Design review of a minibinder against a Lactobacillales PqqD family protein

The binder covered an exposed strand edge on the target, a PqqD family protein from Lactobacillales, together with the largely hydrophobic sheet face and the helical surface that flank it. The 66-residue design paired a short strand with that edge, rested its third helix on the sheet and ran its N-terminal loop along the target's helices. All structures and outcomes described here were computed, not measured.

Target sequence: MFELLLDTEFLTFSDQAVLVKEGYIFEINETGEEIIRMIIKGNDIDDIKLYLFEKFNVVDKHELDNDVDNFVEFLLKNELARRVL

Starting binder: SYVEVEGEVSIDDLIEELYESDDEELKEIYRDIQEARRQSKDPKEISRLIVIYLFEIRRLQRQKEQ

Predicted structure:
Amino acid sequence: MFELLLDTEFLTFSDQAVLVKEGYIFEINETGEEIIRMIIKGNDIDDIKLYLFEKFNVVDKHELDNDVDNFVEFLLKNELARRVL
Amino acid sequence: SYVEVEGEVSIDDLIEELYESDDEELKEIYRDIQEARRQSKDPKEISRLIVIYLFEIRRLQRQKEQ
Repeated sequence: MFELLLDTEFLTFSDQAVLVKEGYIFEINETGEEIIRMIIKGNDIDDIKLYLFEKFNVVDKHELDNDVDNFVEFLLKNELARRVL
Repeated sequence: SYVEVEGEVSIDDLIEELYESDDEELKEIYRDIQEARRQSKDPKEISRLIVIYLFEIRRLQRQKEQ
């Protein structure tokens, strides 16, 4: 399970979402925005994958699962999020 | 690709680009950002302001490309 670090800011506008950390702004798409919202609500990665699969009428589940995994690794690598028990 | 990081922006690089600009509107944005950074005690308010200016900077740059 994951959580955003305290100094990671999640900012949303009408058609744009960003994460801000230590002098960097990371722009993310609508699907990335949903992943962040679900992390904040305490959902684990399997729940996130299932939700996105259904919400976005995903054709290629393997590609979605891989994209979600890569996005989480991006969050960890840039210290935007951390693993929790 | 279903999940995308559409851009990564260094705030320092953005501010340097504003400082070097000949555009008076971008120069004013630079001054506003620097003043807010000097005066603000709330890092979240500074971050929100910088993001708002980032979107304004992009809008201005698109106008010049047209």

Each round mutated the baseline, meaning the best design so far, and was judged against it.

Following E4P and E8D in the first round, the binder was predicted to bind less tightly. Proline, which has no amide hydrogen, lost position 4's backbone hydrogen bonds to target N29, and binder E6 came unpaired from target E27. D8 still lay against target Y24 and F26. Frayed strand pairing was a plausible cause, though neither mutation was tested alone, and both were dropped.

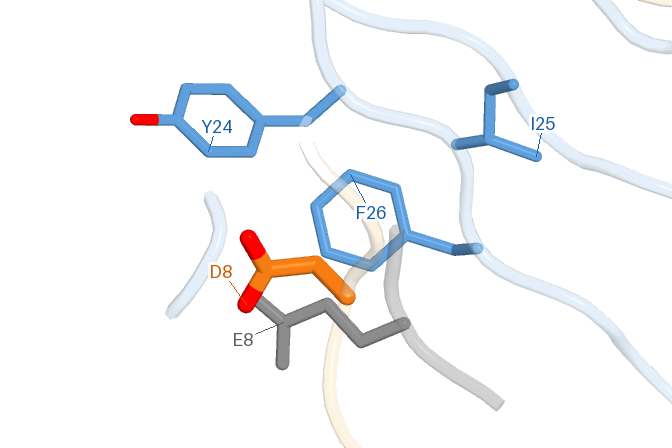
Binder E8D beside target Y24, I25 and F26, with the old side chain gray, the new one orange and target residues blue. Only one of the repeated predictions is pictured each time, with dashes for its possible hydrogen bonds; the text follows the consensus of the predictions, so the two can differ.

With S1T and K44N, predicted binding weakened. T1 kept the backbone hydrogen bond to target E63, and N44 still touched target E9. Losing a positive charge near that glutamate may have mattered, as may a closer approach of binder E6 to the like-charged target E27. The baseline stayed as it was.

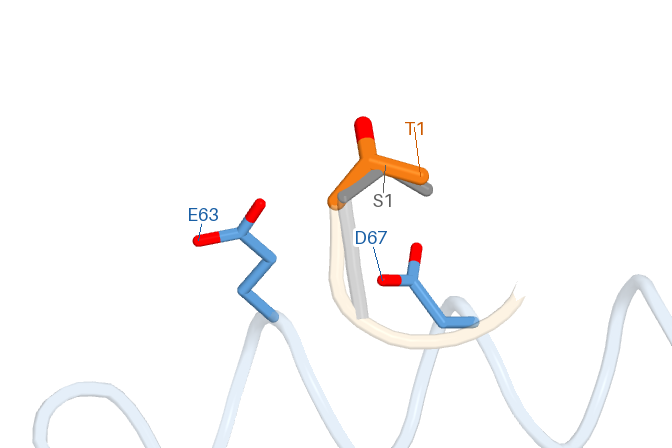
Binder S1T near target E63 and D67.

After R58K and R59D in the third helix, the binder showed a gain in predicted affinity. Lysine preserved arginine's salt bridge to target E27, while position 59 had no lasting contact before or after. The contacts did not explain the gain. Both mutations entered the baseline.

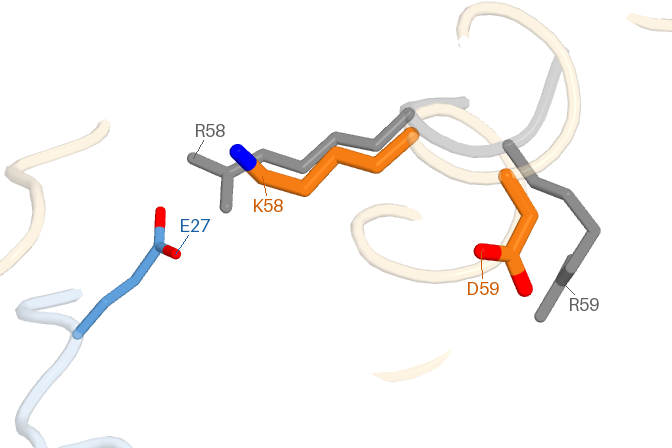
Binder R58K and R59D with target E27.

For I11V, in the first helix, the computed call was worse. Valine kept the backbone pairing with target G23 and still touched target G23 and I25, but being a carbon smaller it may have filled the space less well. Binder E6 again drew near target E27. Isoleucine was retained.

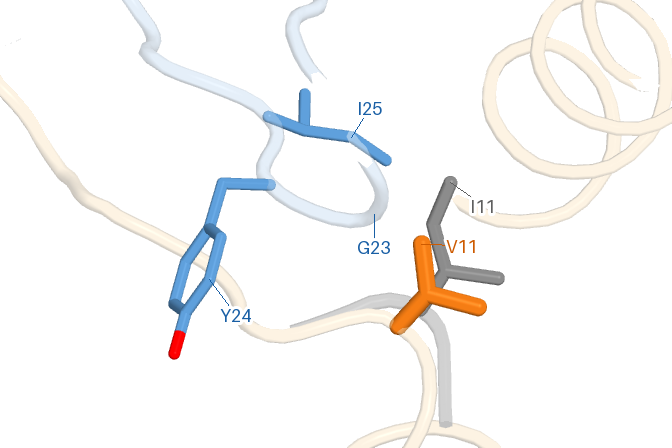
Binder I11V beside target G23, Y24 and I25.

Following S47R, the binder was predicted to bind more tightly. The serine, in the third helix, had only grazed target E9 and V20, whereas arginine lay against E9 and formed a salt bridge with it. That long reach to an opposite charge probably supplied the gain, which came despite binder E6 approaching target E27. R47 was carried forward.

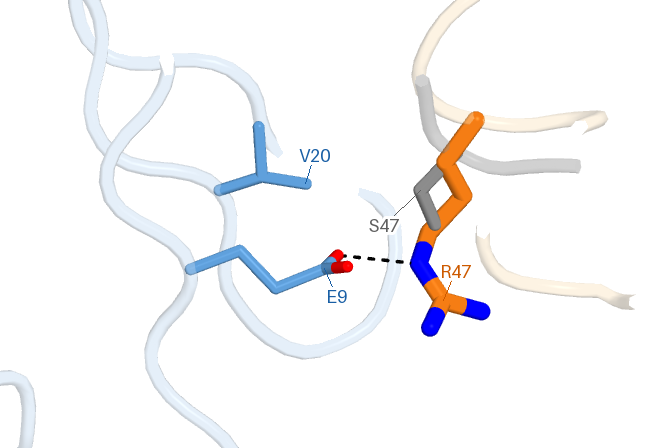
Binder S47R with target E9 and V20.

With Y2N and E6P, modelled binding weakened sharply. The loop tyrosine had nestled against target V58, E63 and L64 and hydrogen-bonded to the backbone of target D60. Asparagine kept only a backbone bond to target N29. P6 found hydrophobic neighbours in target F26, I28, F71 and F74 but gave up pairing with target E27, and binder S1 and E4 lost their backbone bonds too. Either mutation could have done the damage, and neither was kept.

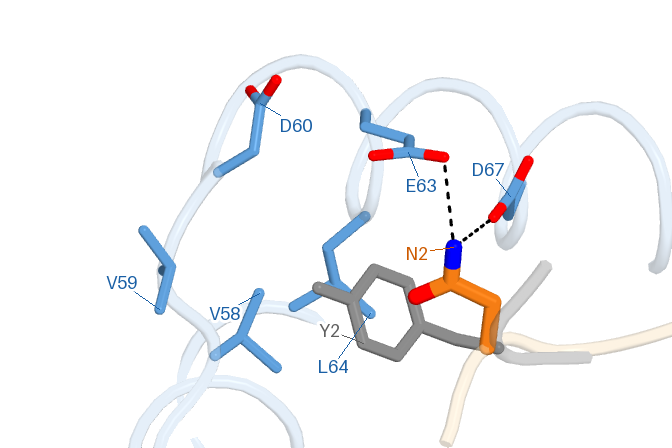
Binder Y2N among target V58, D60, E63 and L64.

After S1Q and E4K, predicted affinity was about level with the baseline. Both loop positions held their backbone hydrogen bonds, to target E63 and N29 respectively, and binder V3 added a backbone bond to target D67. Reliance on the main chain may explain why position 4 tolerated a charge reversal. The baseline was unchanged.

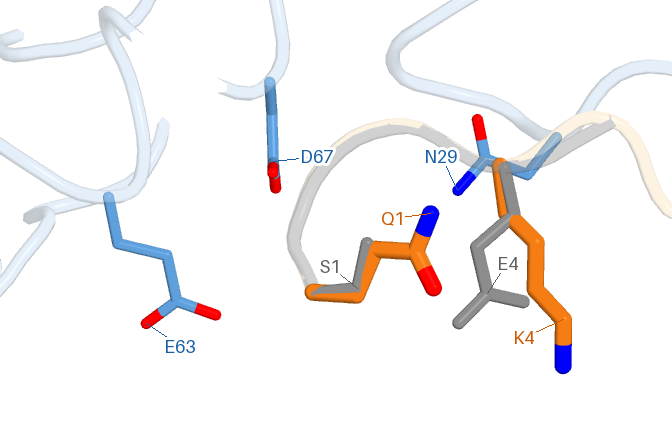
Binder S1Q and E4K with target N29, E63 and D67.

For V9S, in the binder's strand, the computed call was far worse. Pairing with target I25 survived, but binder E8 lost touch with target Y24, as did binder V51 with target V18. Valine favors strand geometry and burial more than serine does, so it may have been holding the strand and helix in place. The mutation was discarded.

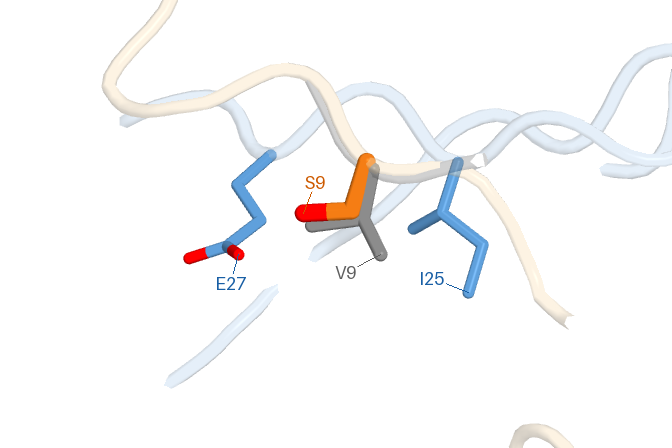
Binder V9S beside target I25 and E27.

Following F55L, the binder was predicted to bind much less tightly. The phenylalanine had spanned target F13, Q16 and V18, and leucine no longer reached Q16. Along the same helix, V51 traded target F13 and V18 for V20, and L54 left target I25. The broad ring seemed to seat the third helix on the sheet, and it stayed.

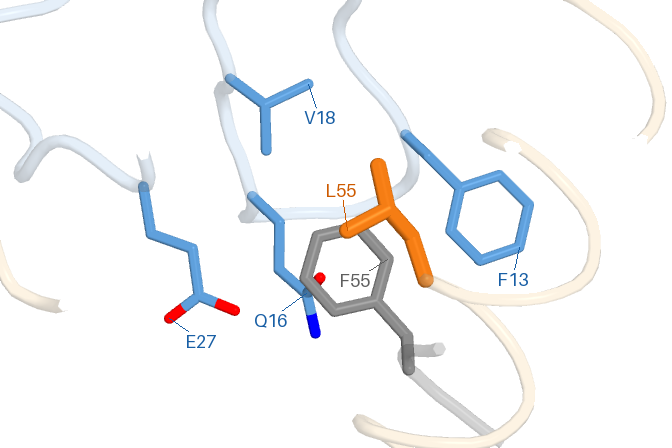
Binder F55L with target F13, Q16 and V18.

With E8R, predicted binding fell steeply. Arginine touched target Y24 and F26 as glutamate had, but binder G7 lost its pairing with target E27, and binder E6 its packing against target E27 and N29. The long cationic side chain may have displaced the strand, and a new contact between binder V5 and target I28 did not compensate. It was not adopted.

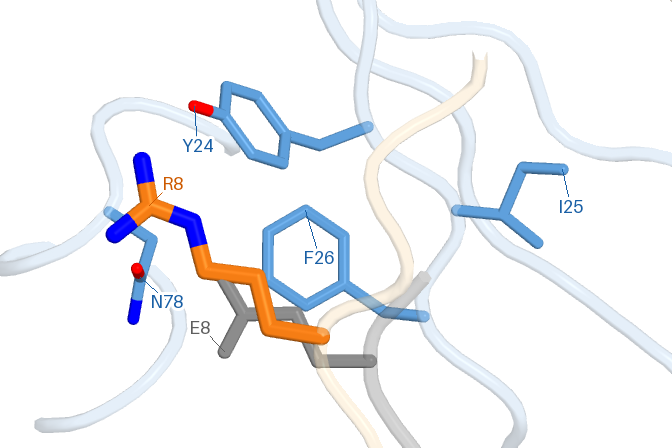
Binder E8R near target Y24, F26 and N78.

After E8I and I52Y, the binder gained predicted affinity over the baseline. I8 kept target F26 and exchanged target Y24 for F74, while Y52 took over isoleucine's contact with target F13. The close like-charge approach of binder E6 to target E27 also disappeared. A strand-favoring hydrophobe plausibly suited the phenylalanines around position 8, but the tyrosine could also have contributed. Both joined the baseline.

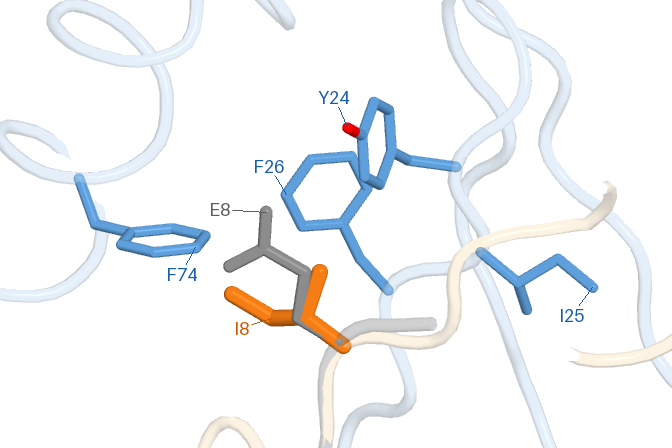
Binder E8I with target Y24, F26 and F74.

For Y2N with K58S, the computed call was far worse. This time N2 kept the backbone bonds to target N29, T31 and D67, touched target L64 and added a side-chain bond to D67, but it lost target V58, D60 and E63. Binder S1 also let go of E63. S58, presumably too short as well as uncharged, lost the salt bridge to target E27. The costs could not be separated, and the pair was dropped.

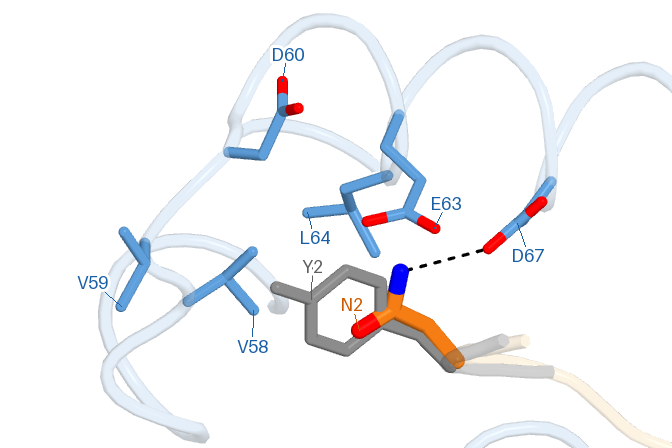
Binder Y2N with target V58, D60, L64 and D67.

Following Y2N and F55L, the binder was expected to bind far less tightly. N2 again held target L64 and D67 without tyrosine's wider reach. L55 made a backbone hydrogen bond to target Q16 but no longer packed against it, and binder V51 lost target V18 while gaining V20. F55L had been very costly alone, so the share due to Y2N was unclear. Neither was retained.

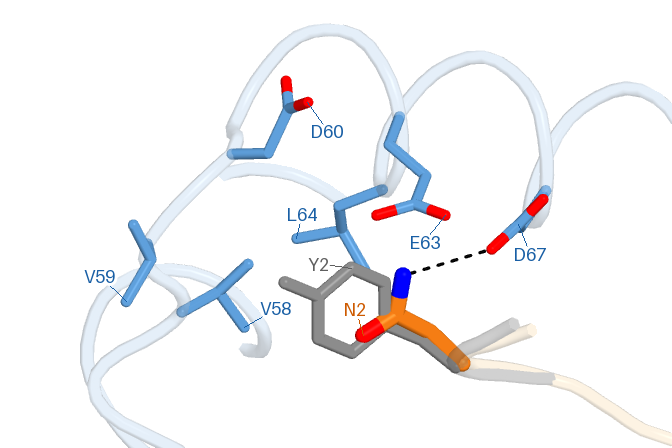
Binder Y2N beside target D60, E63, L64 and D67.

With V3A and F55L, modelled binding weakened greatly. In the loop, alanine kept target T31, D67 and F71 but fell short of target I35. L55 reached all of phenylalanine's partners here, yet binder V51 lost target F13 and V18, again suggesting a poorly seated helix. New contacts from binder R47 and R48 did not rescue the design, and the cost of V3A itself was not isolated. The baseline stood.

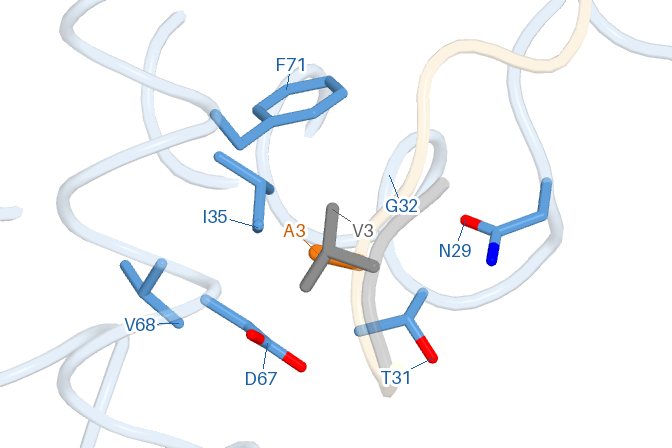
Binder V3A among target T31, I35, D67 and F71.

After I50G, the binder showed a large loss in predicted affinity. The isoleucine had merely brushed target I25, and glycine made no lasting contact. Binder V51 lost target V18, although binder R48 gained a salt bridge to target E9. So little direct contact was at stake that the likelier cause was glycine loosening the third helix or its packing within the binder. I50 stayed.

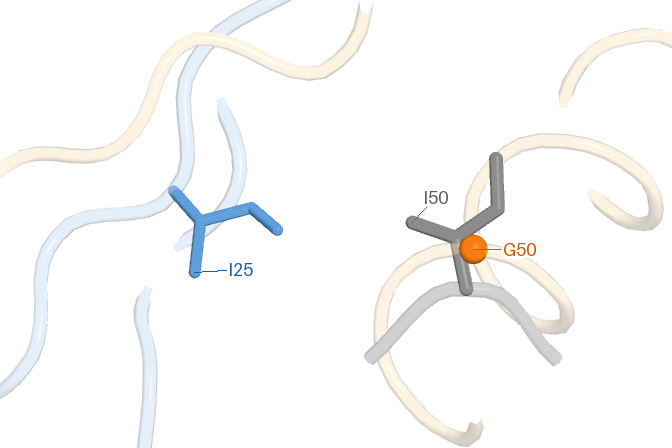
Binder I50G near target I25.

For V3T with R47K, the computed call was worse. Threonine kept valine's contacts and hydrogen-bonded to the backbone of target G32, but brought a polar group near target I35 and F71. Lysine lost the salt bridge to target E9 and only skimmed the surface. Given the earlier gain from S47R, that loss was a likely contributor, though V3T may have shared the blame. Both were set aside.

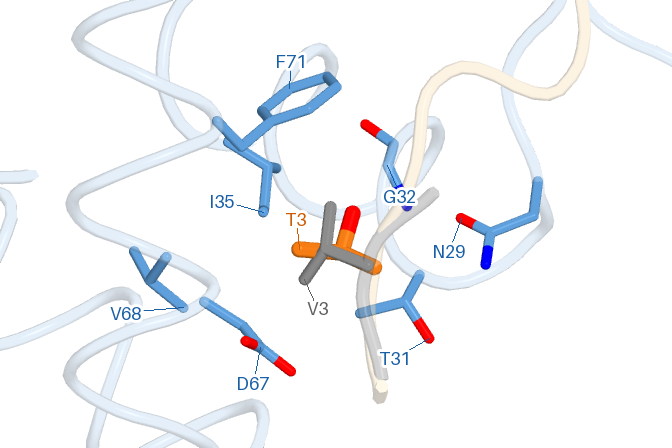
Binder V3T with target T31, G32, I35 and F71.

The best design overall carried E8I, S47R, I52Y, R58K and R59D. It was predicted to bind far better than the starting binder, and its interface was modelled with confidence.

Final binder: SYVEVEGIVSIDDLIEELYESDDEELKEIYRDIQEARRQSKDPKEIRRLIVYYLFEIKDLQRQKEQ

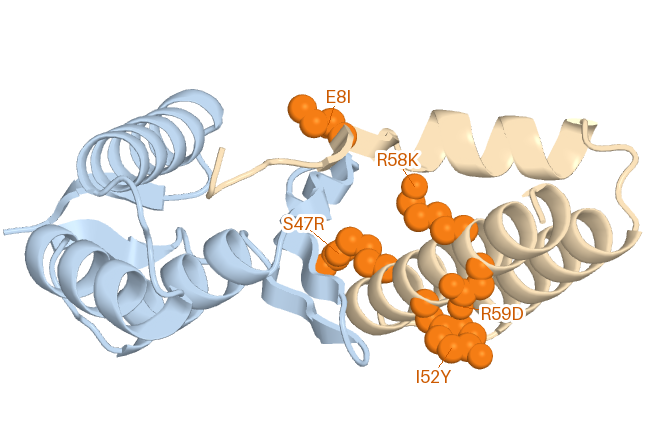
The whole final complex, with the target pale blue, the binder pale orange and side chains that differ from the start as orange spheres.

The predictions favored continuous backbone pairing from binder positions 4, 6, 7, 9 and 11 to target N29, E27, I25 and G23, supported by branched hydrophobic residues at 9 and 11. A hydrophobe at position 8, facing target F26 and F74, looked suitable, though it was only tried alongside Y52. Against the target's helices, the favored designs kept a large aromatic at position 2 and valine at 3, on evidence from paired mutations only.

On the sheet face, the predictions favored an aromatic at binder position 55 and V51 beside it over target F13 and V18, with I50 apparently bracing the helix. Around that patch they favored positive charges, with arginine at 47 for target E9 and probably a basic residue at 58 for target E27. They argued against proline in the pairing segment, arginine at 8, serine at 9, glycine at 50 and smaller side chains at 2, 11 or 55.